A methionine in a surface loop, flanked by a proline and a glycine and surrounded by arginines, marked out this site on a DUF1667 domain-containing protein from Gudongella. It offered a small greasy patch in a strongly positive neighborhood. All the structures and outcomes that follow were computed, not measured.

The target: MNYLNVKCNICPVGCILEVDGSETDINVTGNRCGRGIDYARKLISEDSKILTGRCILLNGPMGRLPVVSSRPVPKDISDAVLEQIRNLRVDAPIEKGQILIGNIMGSGIDILAQRRVGRSSR

The starting design, a 67-residue minibinder: QYITKKQAKLFWKLYDEYQDANPDDNSMKDFLYWLAKNSKELKDLAKFFLKFKDDDEVYEWPMKNVQ

A model of the two together, with the target as the first chain:
Amino acid sequence: MNYLNVKCNICPVGCILEVDGSETDINVTGNRCGRGIDYARKLISEDSKILTGRCILLNGPMGRLPVVSSRPVPKDISDAVLEQIRNLRVDAPIEKGQILIGNIMGSGIDILAQRRVGRSSR
Amino acid sequence: QYITKKQAKLFWKLYDEYQDANPDDNSMKDFLYWLAKNSKELKDLAKFFLKFKDDDEVYEWPMKNVQ
């Protein structure tokens, strides 16, 4: 299992990590302290992944908006997160990176718009 | 370059249909290749959009360039 360009949010430094291996044989780069390694072990142990999906878009040119999680989402909540995304209704205009659901399920993870989309003209 | 309201609506209608048929494919470029091959009306528009380096510009362009 590996992770590329994962932001460690343990402190304001915000190290960008690369993680490779397993719980028993882990390789981490980009961390400046041991807390980055602890975060990397958690990602592997929880089988966390960046989630993507599409929500309902109102008053846009198309009917669905692509979205992405701000951080890897633990496997045990991923189905619930995807269900909330499918039922989410957002109104154009939307900015790229706009937070559509903040701190989803108390996880500290946000759901972000992947694309900028303008309001549909008449 | 400008497009009509009818062309813009058709573009996004086909985009939604393409995505419904290809739920695991999030690529605007894949849609544009398909569009250039399968739509006589929008072929030239699809080829125009394929020249864009940033797919985000494709999402904005029809809203700004309808006559």
């Amino acid at each position: 299992m590996n992770y590329l360009n994962v932001k460690c949010n343990i402190c304001p430094v915000g190290c960008i990590l690369e993680v490779d291996g397993s719980e028993t044989d882990i390789n981490v780069t980009g961390n400046r302290c041991g807390r980055g390694i602890d975060y990397a072990r958690k990602l592997i142990s929880e089988d966390s992944k960046i989630l993507t999906g599409r929500c309902i878009l109102l008053n846009g040119p198309m009917g669905r908006l692509p979205v992405v999680s701000s951080r890897p989402v633990p496997k045990d909540i991923s189905d619930a997160v995807l269900e909330q995304i499918r039922n989410l209704r957002v109104d154009a205009p939307i900015e790229k990176g706009q937070i559509l659901i903040g701190n989803i399920m108390g996880s500290g993870i946000d759901i972000l718009a992947q694309r900028r989309v303008g309001r549909s003209s008449r | 370059q400008y497009i009509t309201k009818k062309q813009a609506k058709l573009f996004w209608k086909l985009y939604d249909e393409y995505q419904d048929a290809n739920p695991d494919d999030n690529s605007m470029k894949d849609f544009l290749y398909w569009l250039a091959k399968n739509s006589k009306e929008l072929k030239d528009l699809a080829k125009f959009f394929l020249k864009f380096k940033d797919d985000d510009e494709v999402y904005e362009w029809p809203m700004k360039n309808v006559q």

At the start, the binder's Trp12, Tyr15, Asp16 and Tyr59 gathered around that methionine, the target's Met62. From helix 1, Gln19 met the target's Arg54 and Asp20 paired with its Arg64. From helix 4, Asp56 paired with the target's Lys96 and Arg115. Each trial edited the best binder so far, the parent sequence, and was compared with it.

## Trial 1

With Glu60Lys, predicted affinity fell. The glutamate, on helix 4, had only brushed the target's Arg116, and with lysine there the binder could not be placed reliably. Turning a negative charge positive beside an arginine probably introduced repulsion. The edit was dropped.

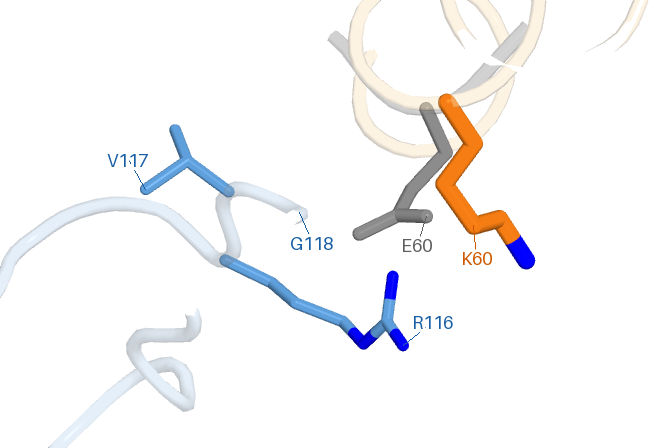
Glu60Lys near the target's Arg116, Val117 and Gly118, with the old side chain gray, the new one orange and target residues blue. In every panel, a dashed line is a polar contact in that particular model; the text goes by what most predictions agree on, which may be fewer bonds.

## Trial 2

Lys5Gln + Asn26Gln + Asp55Asn + Tyr59Arg sent predicted affinity sharply down, and the model lost its hold on the complex. Lys5 had hydrogen-bonded to the backbone of the target's Arg122, while Asn26 and Asp55 had grazed its Thr52 and Arg115. Tyr59 had rested against the target's Met62 and Arg115, so trading that ring for a positive charge was a plausible culprit, though not an isolated one. The parent sequence stayed.

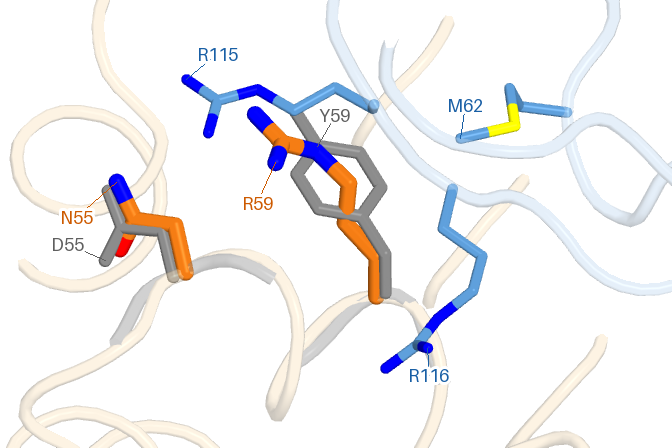
Tyr59Arg and Asp55Asn, laid onto the earlier pose, with the target's Met62, Arg115 and Arg116.

## Trial 3

Asp24Ala + Met63Glu raised predicted affinity. Loop position 24 had no lasting target contact before or after. On helix 4, the binder's Met63 had lain against the target's Pro61, which the glutamate hardly reached. Elsewhere, Asp16 settled against the target's Gly63 and hydrogen-bonded to the Arg64 backbone, and Asp25 bonded to the target's Thr52. Moving an acid toward this basic surface may have helped, but the edits could not be separated. Both entered the parent sequence.

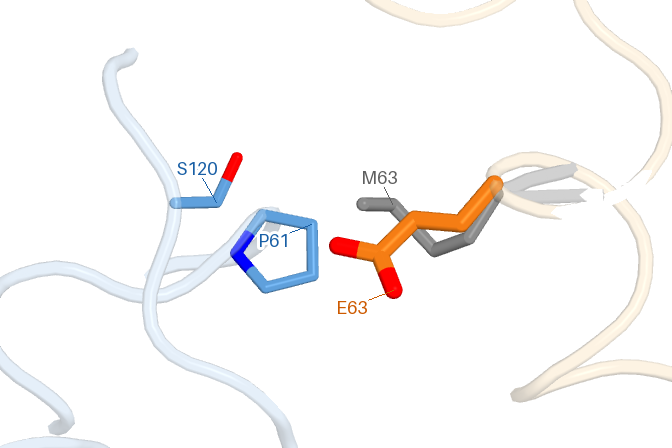
Met63Glu with the target's Pro61 and Ser120, the old binder laid onto the new pose.

## Trial 4

After Gln19Lys, predicted affinity rose. The glutamine had hydrogen-bonded to the target's Arg54 and leaned on both Arg54 and Arg64. The lysine lay along Arg54 and bonded to it through its own backbone. The binder's Asp20 gained a salt bridge to Arg54 and Asp56 nestled against the target's Lys96, while Asp16 gave up the contacts it had just gained. A lysine beside an arginine was an unlikely winner by charge, so the benefit may have come from these neighboring adjustments. Lys19 was carried forward.

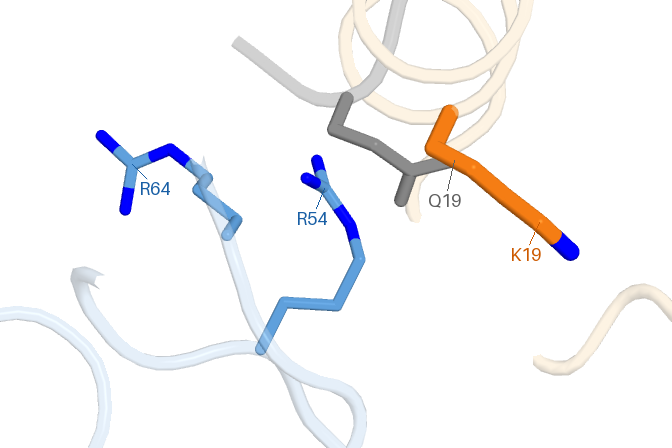
Gln19Lys beside the target's Arg54 and Arg64.

## Trial 5

Lys51Leu caused a large fall in predicted affinity. This helix 3 lysine had made no sustained contact with the target, yet the variant had no dependable binding position. The contacts did not explain the loss, and Lys51 remained.

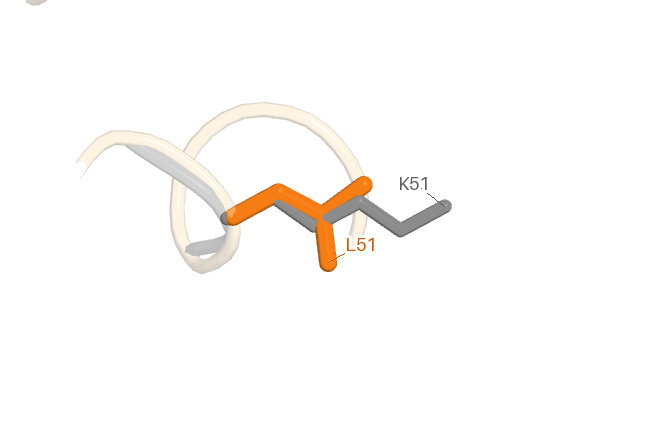
Lys51Leu, laid onto the earlier pose, with no target residue close enough to draw.

## Trial 6

For Asp16Ala + Asp55Met + Asp56Leu + Glu63Asp, predicted affinity fell steeply, leaving the complex uncertain. In the parent sequence, Asp16 touched the target's Met62 and bonded to its Gly63 backbone. Helix 4 by now presented a row of salt bridges: Asp55 to the target's Arg115, Asp56 to Lys96 and Arg115, and Glu63 to Arg116. Replacing three acids with hydrophobic residues and shortening another likely removed much of that complementarity. None of the edits was kept.

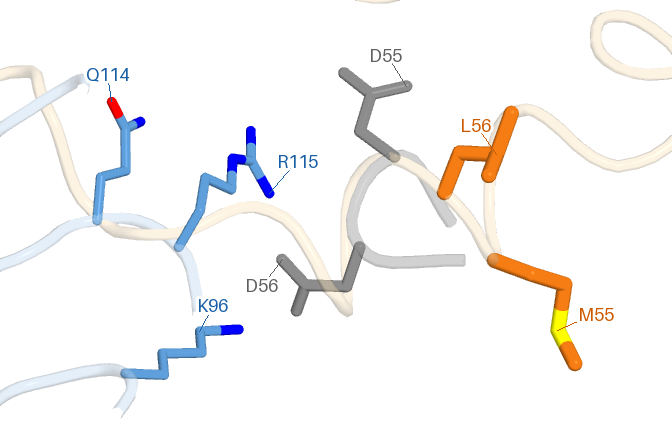
Asp56Leu and Asp55Met, laid onto the earlier pose, with the target's Lys96, Gln114 and Arg115.

## Trial 7

Tyr59Arg + Glu63Pro lowered predicted affinity greatly, and no trustworthy arrangement emerged. The tyrosine had fitted among the target's Met62, Pro66 and Arg115, where an arginine would face a like charge. Proline could not replace the glutamate's salt bridge to the target's Arg116 and might also have disturbed helix 4. Either edit could have done the damage, and both were discarded.

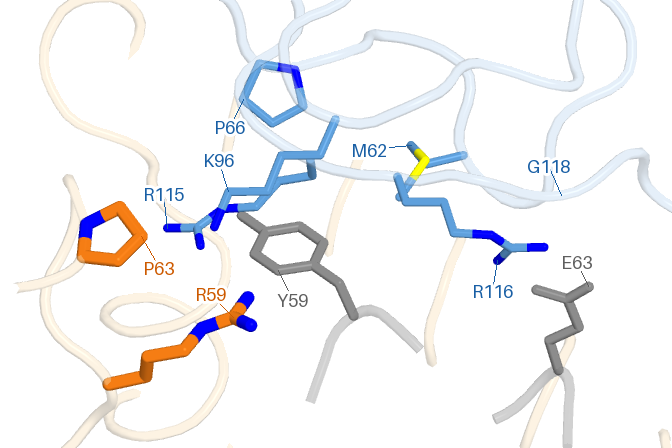
Tyr59Arg and Glu63Pro, laid onto the earlier pose, with the target's Met62, Pro66, Arg115 and Arg116.

## Trial 8

Asp16Phe + Asp25Leu + Asp55Ser + Glu63Leu brought a steep fall in predicted affinity, with the binder's placement unresolved. Asp25 no longer had a regular partner, but Asp55 and Glu63 had paired with the target's Arg115 and Arg116. A phenylalanine side chain could not accept Asp16's hydrogen bond from the target's Gly63 backbone. Stripping so much negative charge probably suited this site poorly, and the parent sequence stood.

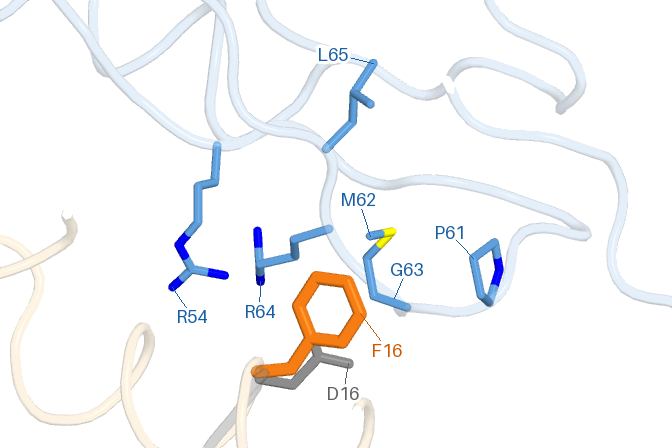
Asp16Phe, laid onto the earlier pose, with the target's Arg54, Met62, Gly63 and Arg64.

## Trial 9

With Asp16Glu + Lys19Arg, predicted affinity fell a long way. The longer Glu16 still touched the target's Met62 and formed a salt bridge to Arg54, but lost the bond to the Gly63 backbone. Arg19 lay against the target's Arg54 with their positive charges close, and without the lysine's backbone bond. The binder's Tyr15 also left Met62, and its Glu63 parted from Arg116. The new salt bridge apparently could not repay those losses, and neither edit survived.

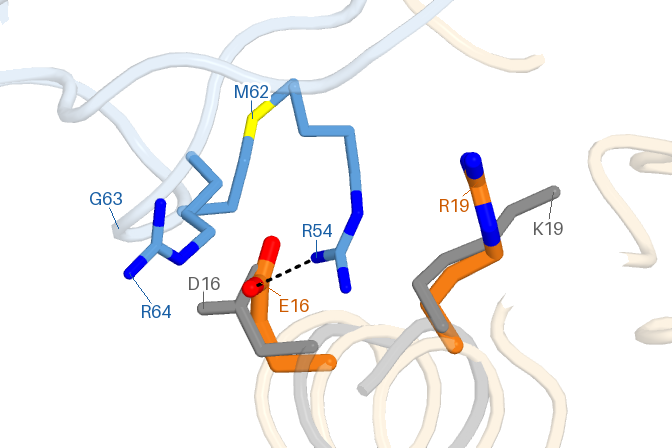
Asp16Glu and Lys19Arg with the target's Arg54, Met62, Gly63 and Arg64.

## Trial 10

Trp12Met + Asp16Gly cut predicted affinity heavily, and the model could not settle on a complex. The tryptophan had covered the target's Pro61 and Met62, with Asp16 holding the same loop. Methionine lacks the broad flat ring, and glycine has no side chain and tends to loosen helices, so helix 1 probably lost its grip. The pair was rejected.

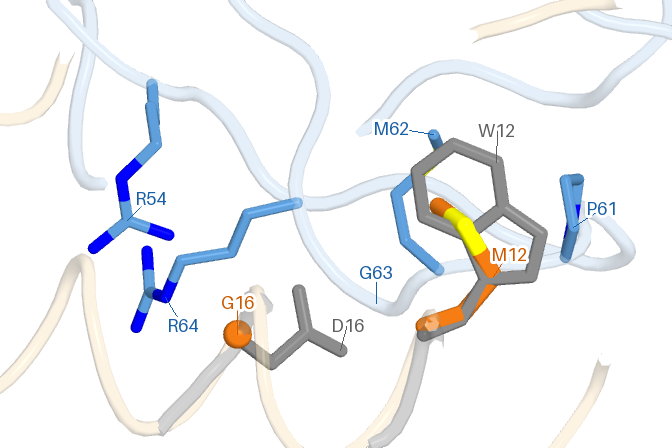
Trp12Met and Asp16Gly, laid onto the earlier pose, with the target's Pro61, Met62 and Gly63.

## Trial 11

Under Asp16Ser + Asp56Val + Tyr59Ile + Glu60Asp, predicted affinity fell sharply and the docking became unreliable. The edits removed the acid at the target's Gly63, the acid between its Lys96 and Arg115, and the ring beside its Met62 and Pro66. Glu60 had been only loosely near the target's Arg116. No one edit could be blamed, and the parent sequence was unchanged.

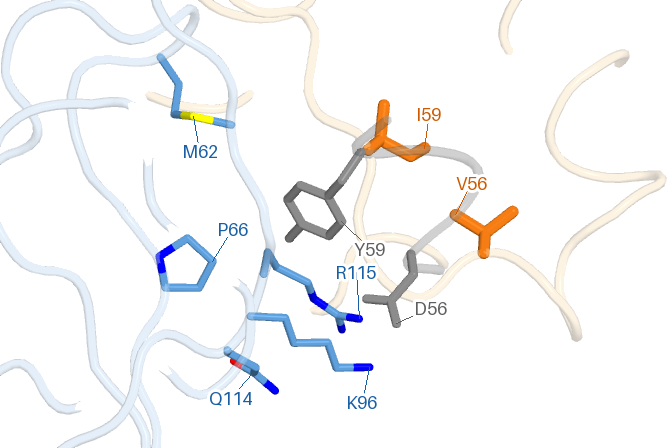
Tyr59Ile and Asp56Val, laid onto the earlier pose, with the target's Met62, Pro66, Lys96 and Arg115.

## Trial 12

Asp25Ser + Asp56Asn + Glu60Leu + Glu63Thr produced a large drop in predicted affinity, with no credible bound position. Every edit neutralized an acid. Asp25 and Glu60 had contributed little direct contact, but Asp56 had paired with the target's Lys96 and Arg115, and Glu63 with its Arg116. Lost electrostatic attraction was the likeliest reading. The set was abandoned.

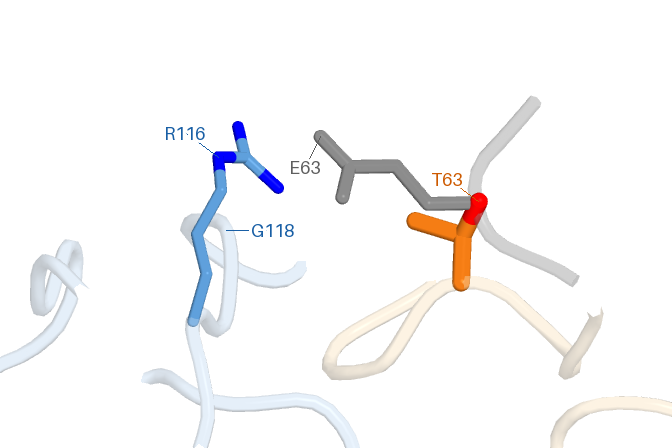
Glu63Thr, laid onto the earlier pose, with the target's Arg116 and Gly118.

## Trial 13

Following Asp20Tyr + Glu63Asp, predicted affinity fell far below that of the parent sequence, and the binding mode was unclear. Asp20 had bridged the target's Arg54 and Arg64, which a neutral ring could not do by charge. Asp63 remained acidic but may have been too short for the target's Arg116. Neither edit went forward.

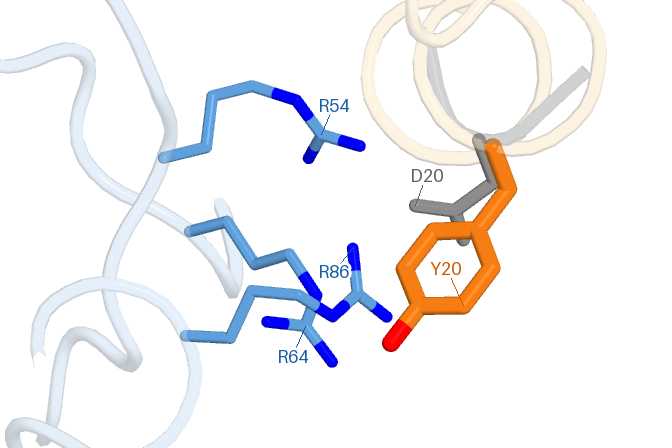
Asp20Tyr, laid onto the earlier pose, with the target's Arg54, Arg64 and Arg86.

## Trial 14

Asn65Tyr lowered predicted affinity sharply. The asparagine sat in a loop near the binder's C-terminus without a persistent target partner, and the variant could not be docked convincingly. Nothing in the contacts accounted for this, and the edit was set aside.

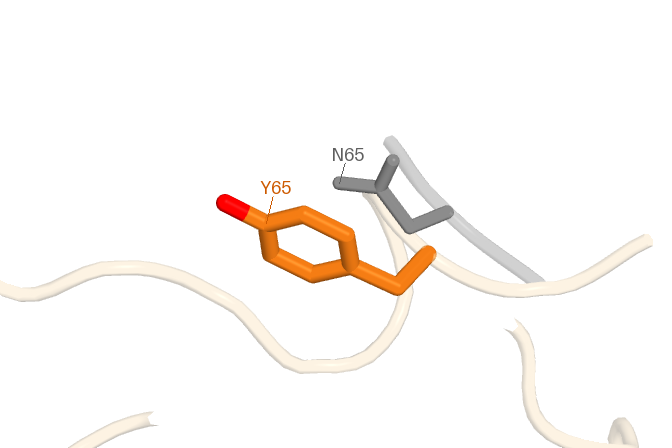
Asn65Tyr, laid onto the earlier pose, with no target residue within drawing range.

## Trial 15

With Met28Trp came a large fall in predicted affinity. Neither side chain at this helix 2 position engaged the target consistently. Yet the binder's Tyr15 slipped off the target's Met62, and Asp56 lost its close fit against the target's Lys96. The bulkier ring may have shifted the binder's helices from a distance. Met28 stayed.

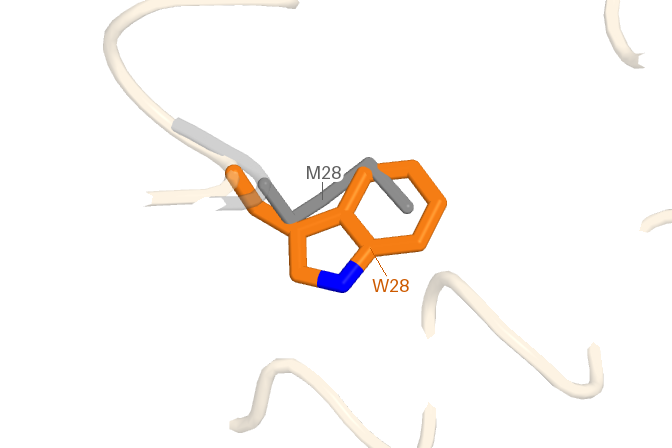
Met28Trp, with the old binder laid onto the new pose and no target residue near enough to show.

## Trial 16

Asp55Ala + Tyr59Phe drove predicted affinity steeply down and left the binder's position in doubt. Alanine removed the acid paired with the target's Arg115. Phenylalanine kept a ring for the target's Met62 and Pro66, dropping only the hydroxyl. The lost charge seemed the simpler explanation, although a role for the hydroxyl could not be excluded. Both original residues remained.

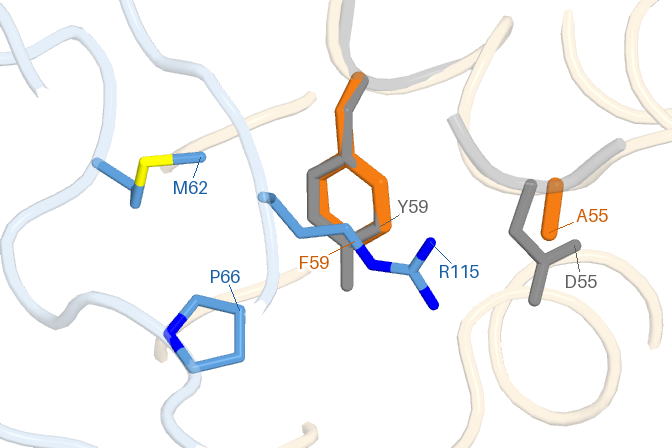
Tyr59Phe and Asp55Ala, laid onto the earlier pose, with the target's Met62, Pro66 and Arg115.

## Trial 17

For Asp16Asn + Lys19Glu + Asp56Glu + Glu60Lys, predicted affinity fell greatly, and no convincing complex formed. Glu19 offered an opposite charge to the target's Arg54, but Asp16 lost its charge at the Met62 loop, and the acid facing the target's Lys96 and Arg115 grew longer. Glu60Lys, beside the target's Arg116, had already been unfavorable alone and probably contributed. The parent sequence held.

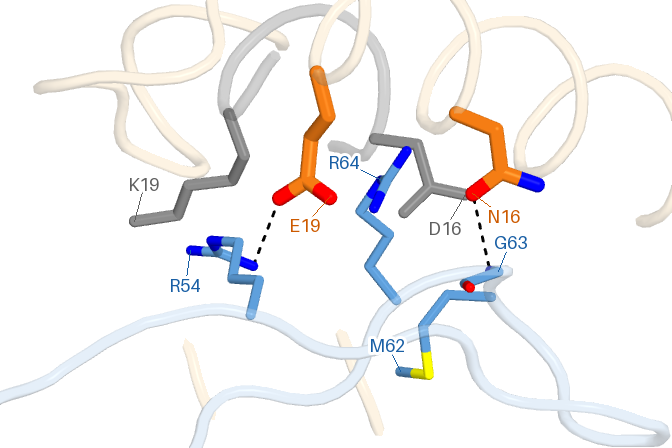
Asp16Asn and Lys19Glu with the target's Arg54, Met62, Gly63 and Arg64.

## Trial 18

Lys19Asp + Glu63Gln made predicted affinity fall. Asp19 formed a salt bridge with the target's Arg54, and Asn26 hydrogen-bonded to it too, but Asp20 lost its own pairing with that arginine. Gln63 traded the salt bridge to the target's Arg116 for contact with Pro61 and a bond to the Gly118 backbone. In effect, one pairing moved and another vanished, which may explain the decline. The edits were not retained.

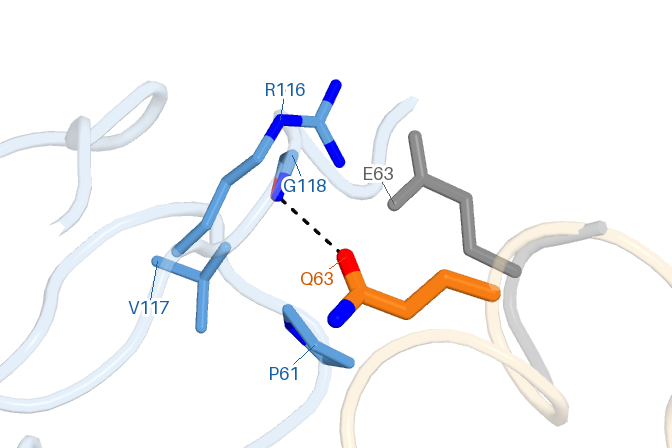
Glu63Gln with the target's Pro61, Arg116, Val117 and Gly118.

## Trial 19

With Lys19Tyr + Lys43Ala + Glu60Asp + Asn65Tyr, predicted affinity rose. Tyr19 lay against the target's Arg54 without the lysine's backbone bond, and aromatic rings generally suit an arginine's flat, charged tip. Asp60 turned a glancing contact with the target's Arg116 into a salt bridge. The binder's Tyr15 gained a hydrogen bond to Arg54, and Asp16 recovered its hold on the target's Gly63 and Arg64, though Asp20 let go of Arg54.

Positions 43, on helix 3, and 65 stayed clear of the interface. Asn65Tyr had been harmful alone, so its effect seemed to depend on context. No single edit could claim the gain, and all four were adopted.

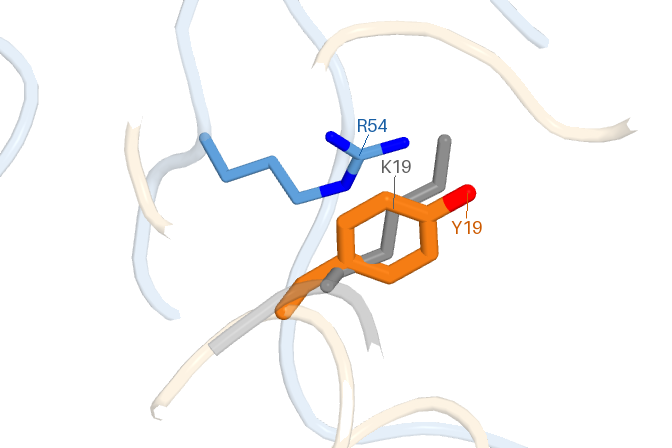
Lys19Tyr against the target's Arg54.

## What the target wanted

The design from trial 19 was the best overall, with a confidently modelled interface and predicted affinity far above the start. It carried Gln19Tyr + Asp24Ala + Lys43Ala + Glu60Asp + Met63Glu + Asn65Tyr.

The final sequence: QYITKKQAKLFWKLYDEYYDANPADNSMKDFLYWLAKNSKELADLAKFFLKFKDDDEVYDWPEKYVQ

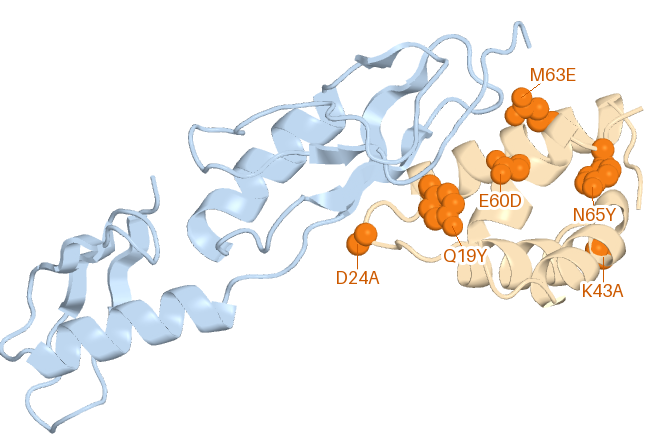
The final complex, with the target pale blue, the binder pale orange and side chains that differ from the start as orange spheres.

The predictions favored aromatic rings around the target's Met62, supplied by the binder's Trp12, Tyr15 and Tyr59, and a short acid at position 16 to hold the backbone of the target's Gly63 and Arg64. At the target's Arg54, tyrosine at position 19 featured in the best design, and simply offering an opposite charge there had not been enough. At the edges, the binder's Lys9, Asp25 and Asn26 hydrogen-bonded to the target's Arg122, Arg54 and Thr52, respectively.

Around that center, the predictions favored acids: the binder's Asp20 for the target's Arg64, Asp55 and Asp56 for Arg115, Asp56 also for Lys96, and Asp60 and Glu63 for Arg116. Most of this evidence came from combined edits, so it supported the pattern more firmly than any one position. The predictions argued against neutralizing those acids, placing positive charge at 59 or 60, giving up the rings at 12 and 59, and assuming that positions away from the interface, such as 28 and 51, were free to change.